Scientist: The target is bacterioferritin from Myxococcia: MQPFQADHDSIDRNARQNLAKGAVTAGNDADVAEVIDALNHALATELVCELRYRAHYHAADDEGELNVAGEFLEHAQQERAHGEKLAARIAQLGGQPDFNPSTLLERSHADYTKPGSIDKMLEDNLVAERQAIQVYTKLIRWLGDHDPTSRRLIEEILEQEEEHADDLAGLRKRLSTRSRGNGV

The starting minibinder is: MESDEEKLKRVAKEAGFESLEDLIDYVKSLPEDDEGEDLRRAFDKRVRVFRSGFLSERGMVRFLRRLRR

The two are predicted to dock like this:
Amino acid sequence: MQPFQADHDSIDRNARQNLAKGAVTAGNDADVAEVIDALNHALATELVCELRYRAHYHAADDEGELNVAGEFLEHAQQERAHGEKLAARIAQLGGQPDFNPSTLLERSHADYTKPGSIDKMLEDNLVAERQAIQVYTKLIRWLGDHDPTSRRLIEEILEQEEEHADDLAGLRKRLSTRSRGNGV
Amino acid sequence: MESDEEKLKRVAKEAGFESLEDLIDYVKSLPEDDEGEDLRRAFDKRVRVFRSGFLSERGMVRFLRRLRR
């Protein structure tokens, strides 16, 4: 492995240029416009997921499924937090976070579904989480080492989406066991 | 500005608990089986979400009333 070496003169010259770009330096060799676009689709995905979980929370809560409702509510809060982090990163890159509700579903990688039975809602949310997991995995690979900060943000979000999927799979298994246990 | 504890005290009383301490004691008294553990987890999650402002006072009161049975 070659020793790490910085080109002082090149770094100093580049640091003095384009000061209005702030944190976006020559060290970021991604196509920033394409990164902003990808992050805006992730933002839409998080917003749709937040809204789906909020709608499903109310339905599960109305049925008295307190544990299932609690999971949906906590997941909704976490999706909102992901959206805020994405919006901040988009703005830092010089983009505009896109909260336009009229195009939200079109921009999202994950589905919205209306509330249904507890079984249906658990399945729908797990499907949507698995959609987001696959897209974010691809997004991380697409970012590569070109925009390390954006990559780390998506990796953080992906970790939590995988936790969500694990939670939902566990709830589905427990509900299935409860239904079969009633027969004995 | 009203503290999170003051808000919790108000919702506990509105839900029919004598005090926040009575609510805490009730949760500690839940059975040590799977159902009781689920209810403790549901309570902990609701308190976290309530403190962040993501769950309304009406929503918290509704949950607490159902927790009491």

Colleague: All structures and binding effects here are model predictions, so experiments might show something different.

Scientist: The first step is A42H. Binder A42, in helix 3, grazes target L66 and N67. Is the variant predicted to bind more strongly than the start, or more weakly?

Colleague: More weakly, so the start remains our baseline. No reliable bound arrangement emerges; perhaps histidine is too bulky here.

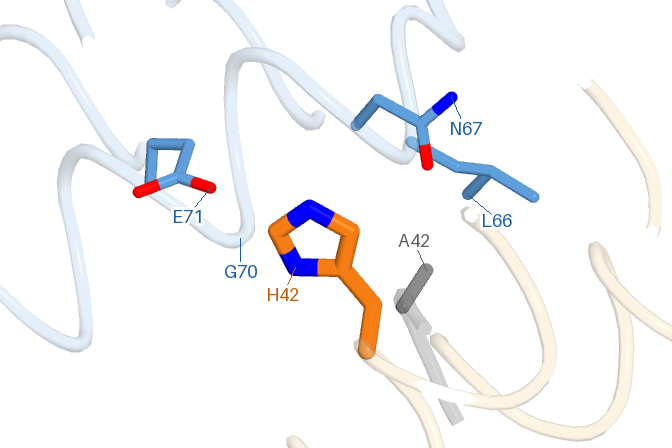
A42H near target L66, N67, G70 and E71, with the old side chain gray, the new one orange and target residues blue. Only one of the repeated predictions is pictured each time, with dashes for its possible hydrogen bonds; the text goes by what most predictions agree on, which may be fewer bonds.

Scientist: Binder R62, in helix 4, forms salt bridges with target D61 and D62. Is predicted binding up, down or flat after R62K?

Colleague: Flat. Lysine makes both bridges, suggesting either positive side chain serves. The baseline keeps arginine.

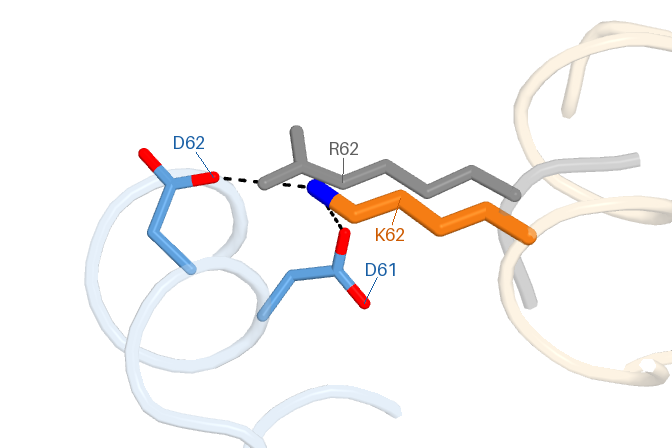
R62K beside target D61 and D62.

Scientist: The binder's loop residue F54 rests against target R54, L73, A76, Q77 and R80. What does F54Q do to the complex's modelled strength?

Colleague: Weakens it greatly, leaving the binder's placement uncertain. Glutamine probably cannot replace the ring's broad, nonpolar face.

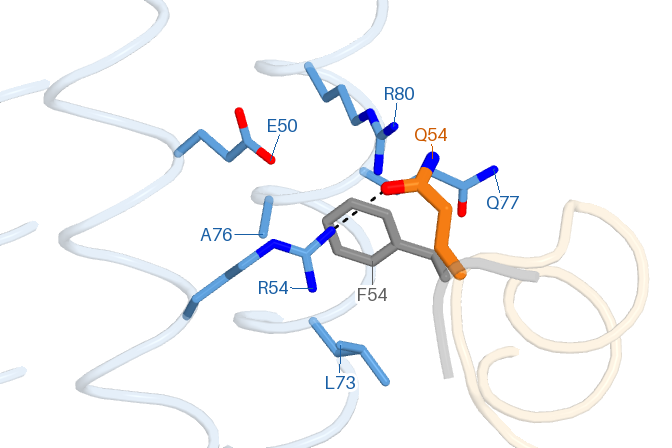
F54Q among target E50, R54, L73, A76, Q77 and R80.

Scientist: F54V/L55R replaces that ring and its loop neighbour, which touches target L73. Should we expect a stronger binder or a weaker one?

Colleague: A far weaker one, without a dependable docking position. Valine may be too small, or arginine unsuited to a hydrophobic contact; this step cannot separate them.

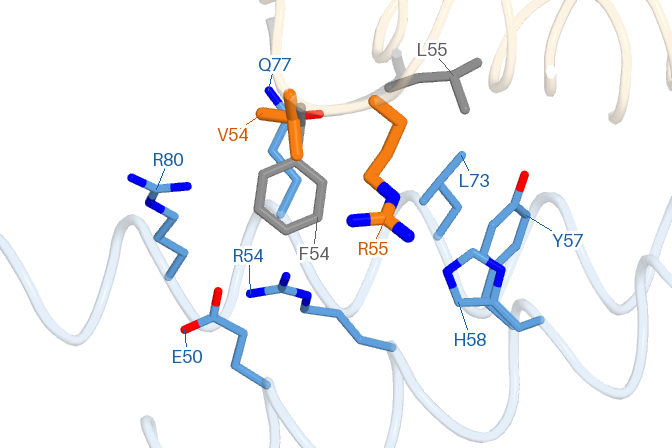
F54V/L55R with target E50, R54, Y57, H58, L73, Q77 and R80.

Scientist: Binder R41, in helix 3, sits near another positive charge, target R174. Up, down or flat for computed binding after R41E?

Colleague: Flat, so R41 stays. The glutamate lies near target E71, apparently trading one repulsion for another.

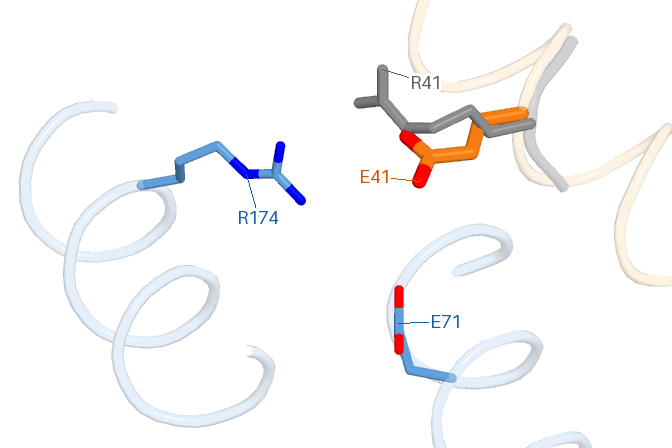
R41E with target E71 and R174.

Scientist: F54Y adds a hydroxyl to the binder ring lying against target L73 and its neighbours. What happens to the complex's predicted strength?

Colleague: It increases, and this becomes the baseline. Tyrosine keeps most of the packing and hydrogen-bonds to target E50 and the backbone of A76, which likely anchors the ring. Binder A42, R46 and V49 also gain packing against target L66, A69 and E74, respectively.

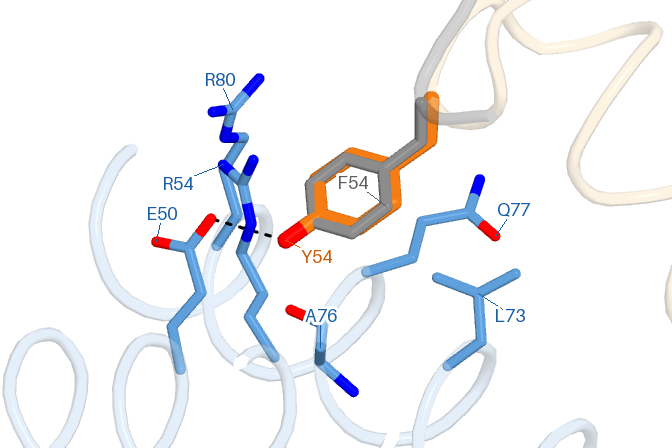
F54Y among target E50, R54, L73, A76, Q77 and R80.

Scientist: L39F/Y54L replaces that tyrosine along with binder L39, which brushes target L66 from helix 3. Stronger or weaker than the baseline, as modelled?

Colleague: Far weaker, with no convincing bound structure. Losing the ring and its hydrogen bonds is a plausible cause, though the larger residue at 39 could contribute.

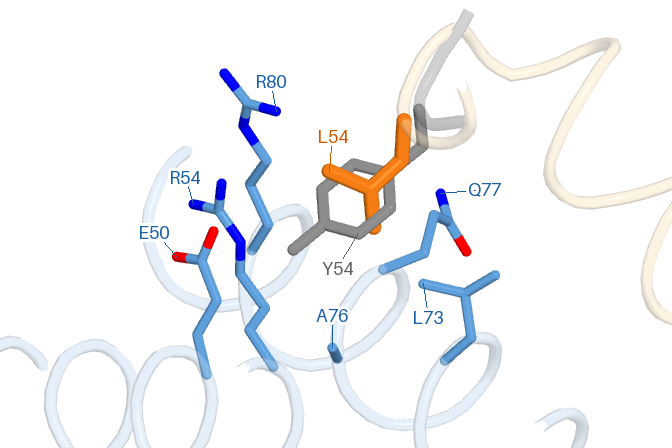
Y54L with target E50, R54, L73, A76, Q77 and R80.

Scientist: Binder R48, in helix 3, makes a salt bridge to target E74. Does predicted binding rise, fall or hold after R48Y?

Colleague: It falls. Tyrosine only skims target E74 and Q77, and binder R46 loses contact with target A69. Such light contact probably cannot repay the lost charge pair.

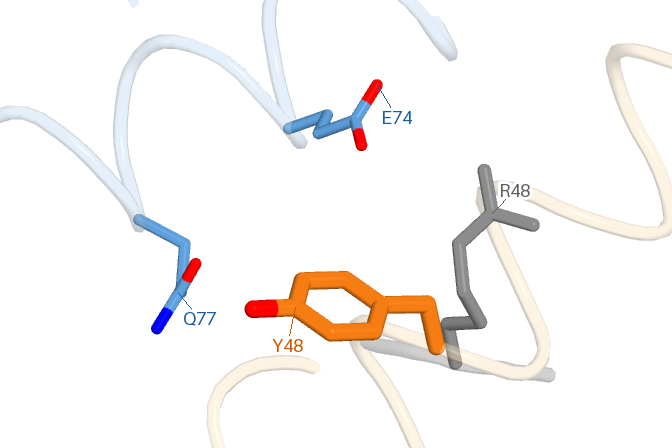
R48Y beside target E74 and Q77.

Scientist: E35R/R46Y alters helix 3. Binder E35 has no stable target contact, while R46 pairs with target D61, hydrogen-bonds to L66's backbone and touches A69. What does this do to the modelled complex?

Colleague: Strengthens it greatly, and both replacements join the baseline. Y46 lies against target Y57, G70 and L73 and hydrogen-bonds to D61, while binder K45 gains a hydrogen bond to target N67. R35 finds no steady partner. The ring's packing may explain the gain, but neither replacement appears alone, and extra positive charge could suit this acidic surface.

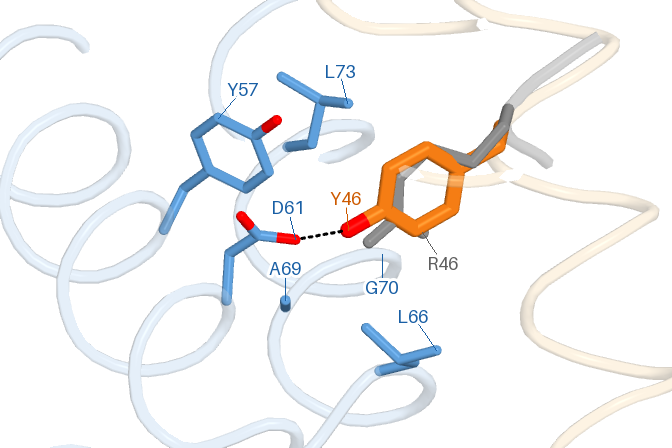
R46Y among target Y57, D61, L66, A69, G70 and L73.

Scientist: Besides that bond, binder K45 touches target G70 and E71, forming a salt bridge with the latter. Is K45L expected to be stronger or weaker?

Colleague: Neither; it is about equivalent, so lysine stays. Leucine leans on target G70, E71 and E74, and binder S52 meets target Q77. Added packing may offset the lost polar bonds.

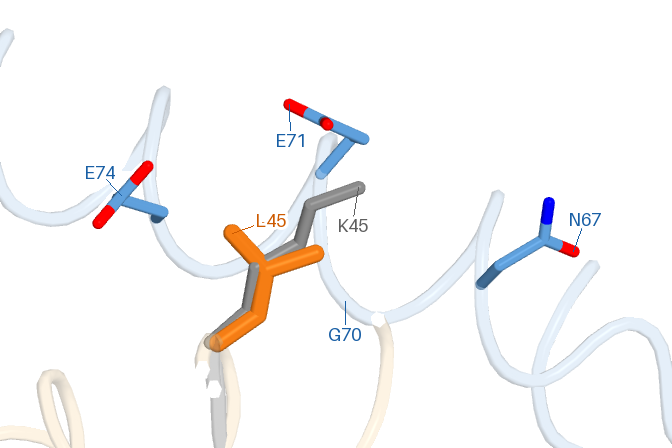
K45L beside target N67, G70, E71 and E74.

Scientist: Binder Y54 bonds to target E50 and fills the patch around A76, while binder F63, in helix 4, contacts target L66. Up, down or flat for predicted binding after Y54S/F63N?

Colleague: Sharply down, and the binder cannot be placed reliably. Small polar residues presumably leave both patches uncovered, though their separate costs are unknown.

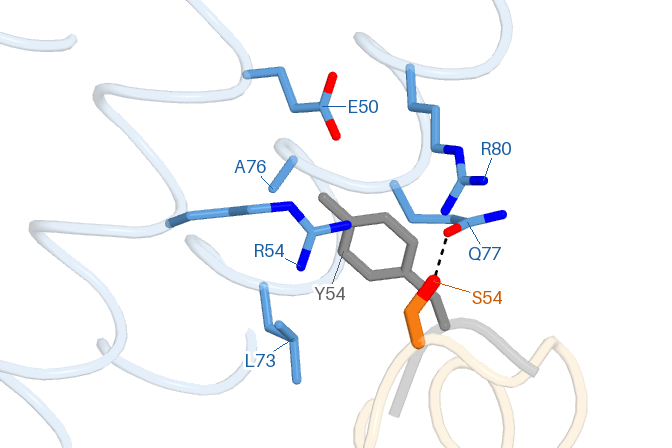
Y54S with target E50, R54, L73, A76, Q77 and R80.

Scientist: K45N/L55K replaces the binder lysine paired with target E71 and the leucine against target L73. How does the complex's computed strength respond?

Colleague: It drops greatly. N45 touches target G70 and hydrogen-bonds to E71; K55 still meets target L73 and hydrogen-bonds to Y57. However, binder Y46 loses target D61 and L73. That disturbance may matter more than the missing salt bridge, which K45L also gives up.

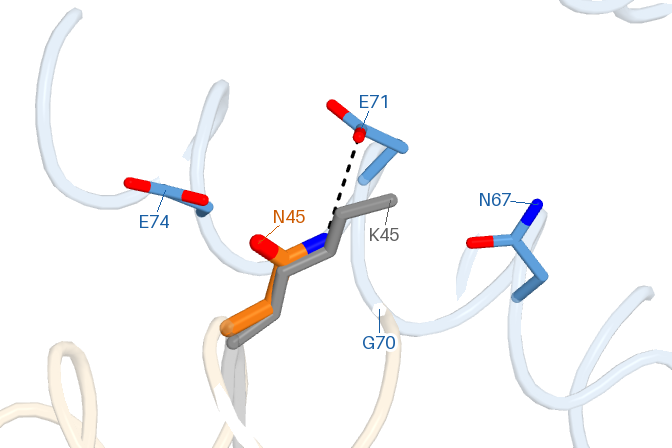
K45N beside target N67, G70, E71 and E74.

Scientist: Y54E puts an acid where the binder's ring meets target R54 and R80. Is the prediction a stronger binder or a weaker one?

Colleague: A much weaker one. Glutamate forms salt bridges with both arginines and touches target Q77, but loses E50, L73 and A76. Binder K45 also swaps its bond to target N67 for a bridge to E74. Charge pairing seems a poor substitute for the ring.

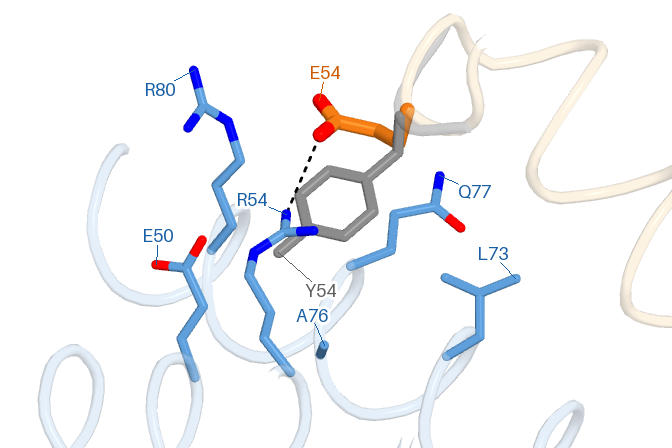
Y54E among target E50, R54, L73, A76, Q77 and R80.

Scientist: Y54L alone offers that same patch a hydrophobic side chain. Is modelled binding up, down or flat?

Colleague: Far down. Leucine reaches only target A76 and Q77. Binder K45 and V49 gain contacts, but D38, A42 and K45 lose links to target R178, L66 and N67, respectively. Hydrophobicity apparently falls short without a ring's size and shape.

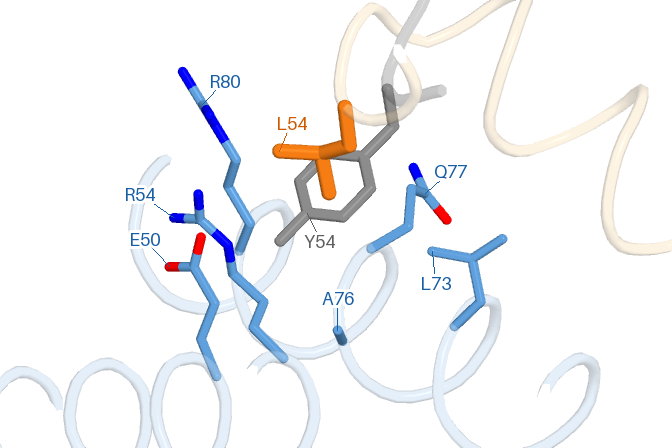
Y54L amid target E50, R54, L73, A76, Q77 and R80.

Scientist: L39V/L55I changes the binder leucines that graze target L66 and rest on L73. What does it do to predicted strength?

Colleague: Reduces it greatly. V39 has no lasting contact, I55 still touches target L73, and binder Y46 loses its bond to target D61. These contacts hardly explain so large a drop; branching nearer the backbone might disturb the binder's own packing.

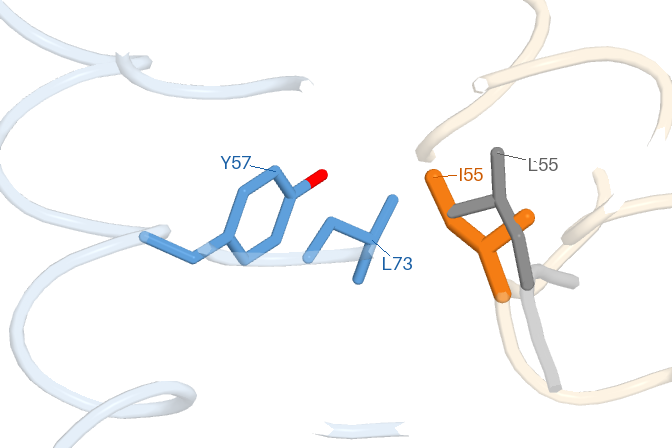
L55I beside target Y57 and L73.

Scientist: Binder D34, in helix 3, only brushes target R174 and R178. Is D34L predicted to be stronger or weaker?

Colleague: Neither, so the baseline stands. L34's backbone hydrogen-bonds to target R174, binder E37 pairs with that arginine, and binder A42 meets target N67, seemingly with little net benefit.

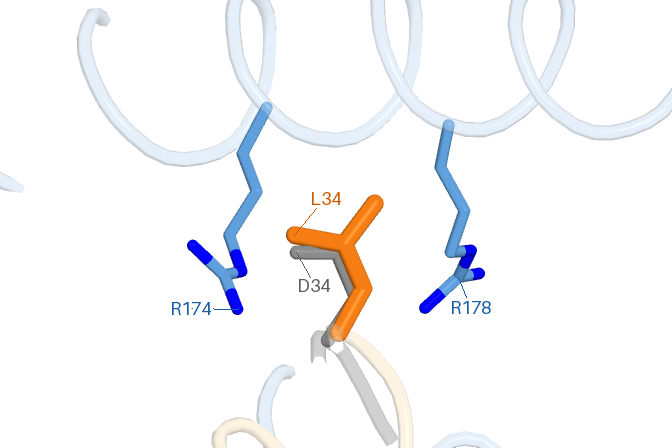
D34L near target R174 and R178.

Scientist: And with D34F, replacing the same lightly engaged aspartate, is computed binding up, down or flat?

Colleague: Up, making this the baseline. Phenylalanine forms the same backbone bond and also lies against target R174 and R178. Binder R41 and S52 gain packing, though binder D38 loses its bridge to target R178 and nears the like-charged E65. Since leucine brings no gain, contact between the ring and the arginines is the likely advantage.

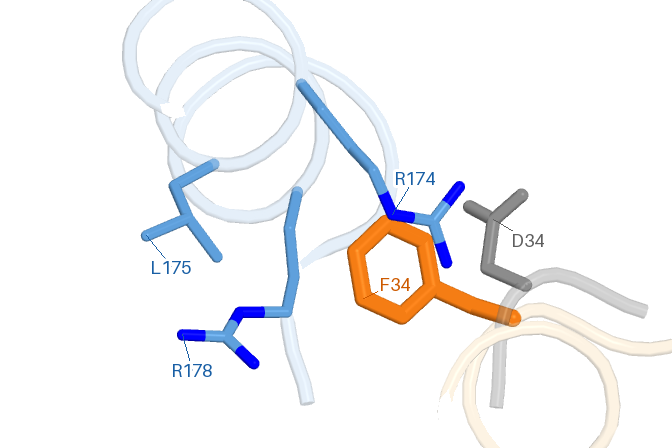
D34F near target R174, L175 and R178.

Scientist: Which design is best overall?

Colleague: D34F/E35R/R46Y/F54Y, predicted to bind far more strongly than the start, with a confidently modelled interface: MESDEEKLKRVAKEAGFESLEDLIDYVKSLPEDFRGEDLRRAFDKYVRVFRSGYLSERGMVRFLRRLRR

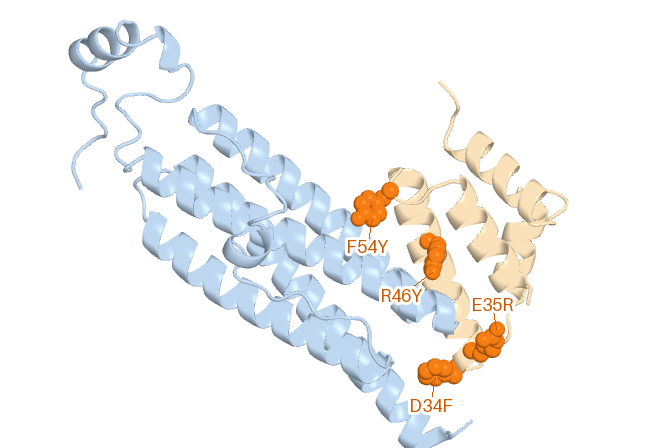
The final complex, with the target pale blue, the binder pale orange and side chains that differ from the start as orange spheres.

Scientist: So what does this target want from a binder?

Colleague: The predictions favor well-placed aromatic rings supported by charge pairs. Binder position 54 needs a ring, preferably tyrosine reaching target E50. Phenylalanine suits position 34, against the target's arginines. Tyrosine at 46, introduced together with R35, covers target Y57 and G70 while bonding to D61.

Around these, the predictions favor keeping binder R48 opposite target E74, and accept arginine or lysine at binder 62. Binder A42 and F63 sit against target L66, and binder L55 against target L73. Binder positions 41 and 45 look more forgiving, tolerating glutamate and leucine, respectively.

They argue against histidine at binder 42, tyrosine at 48 and, above all, losing the ring at 54, even for new salt bridges. Replacing binder L39, L55 or F63 also looks risky, although that evidence comes only from paired replacements.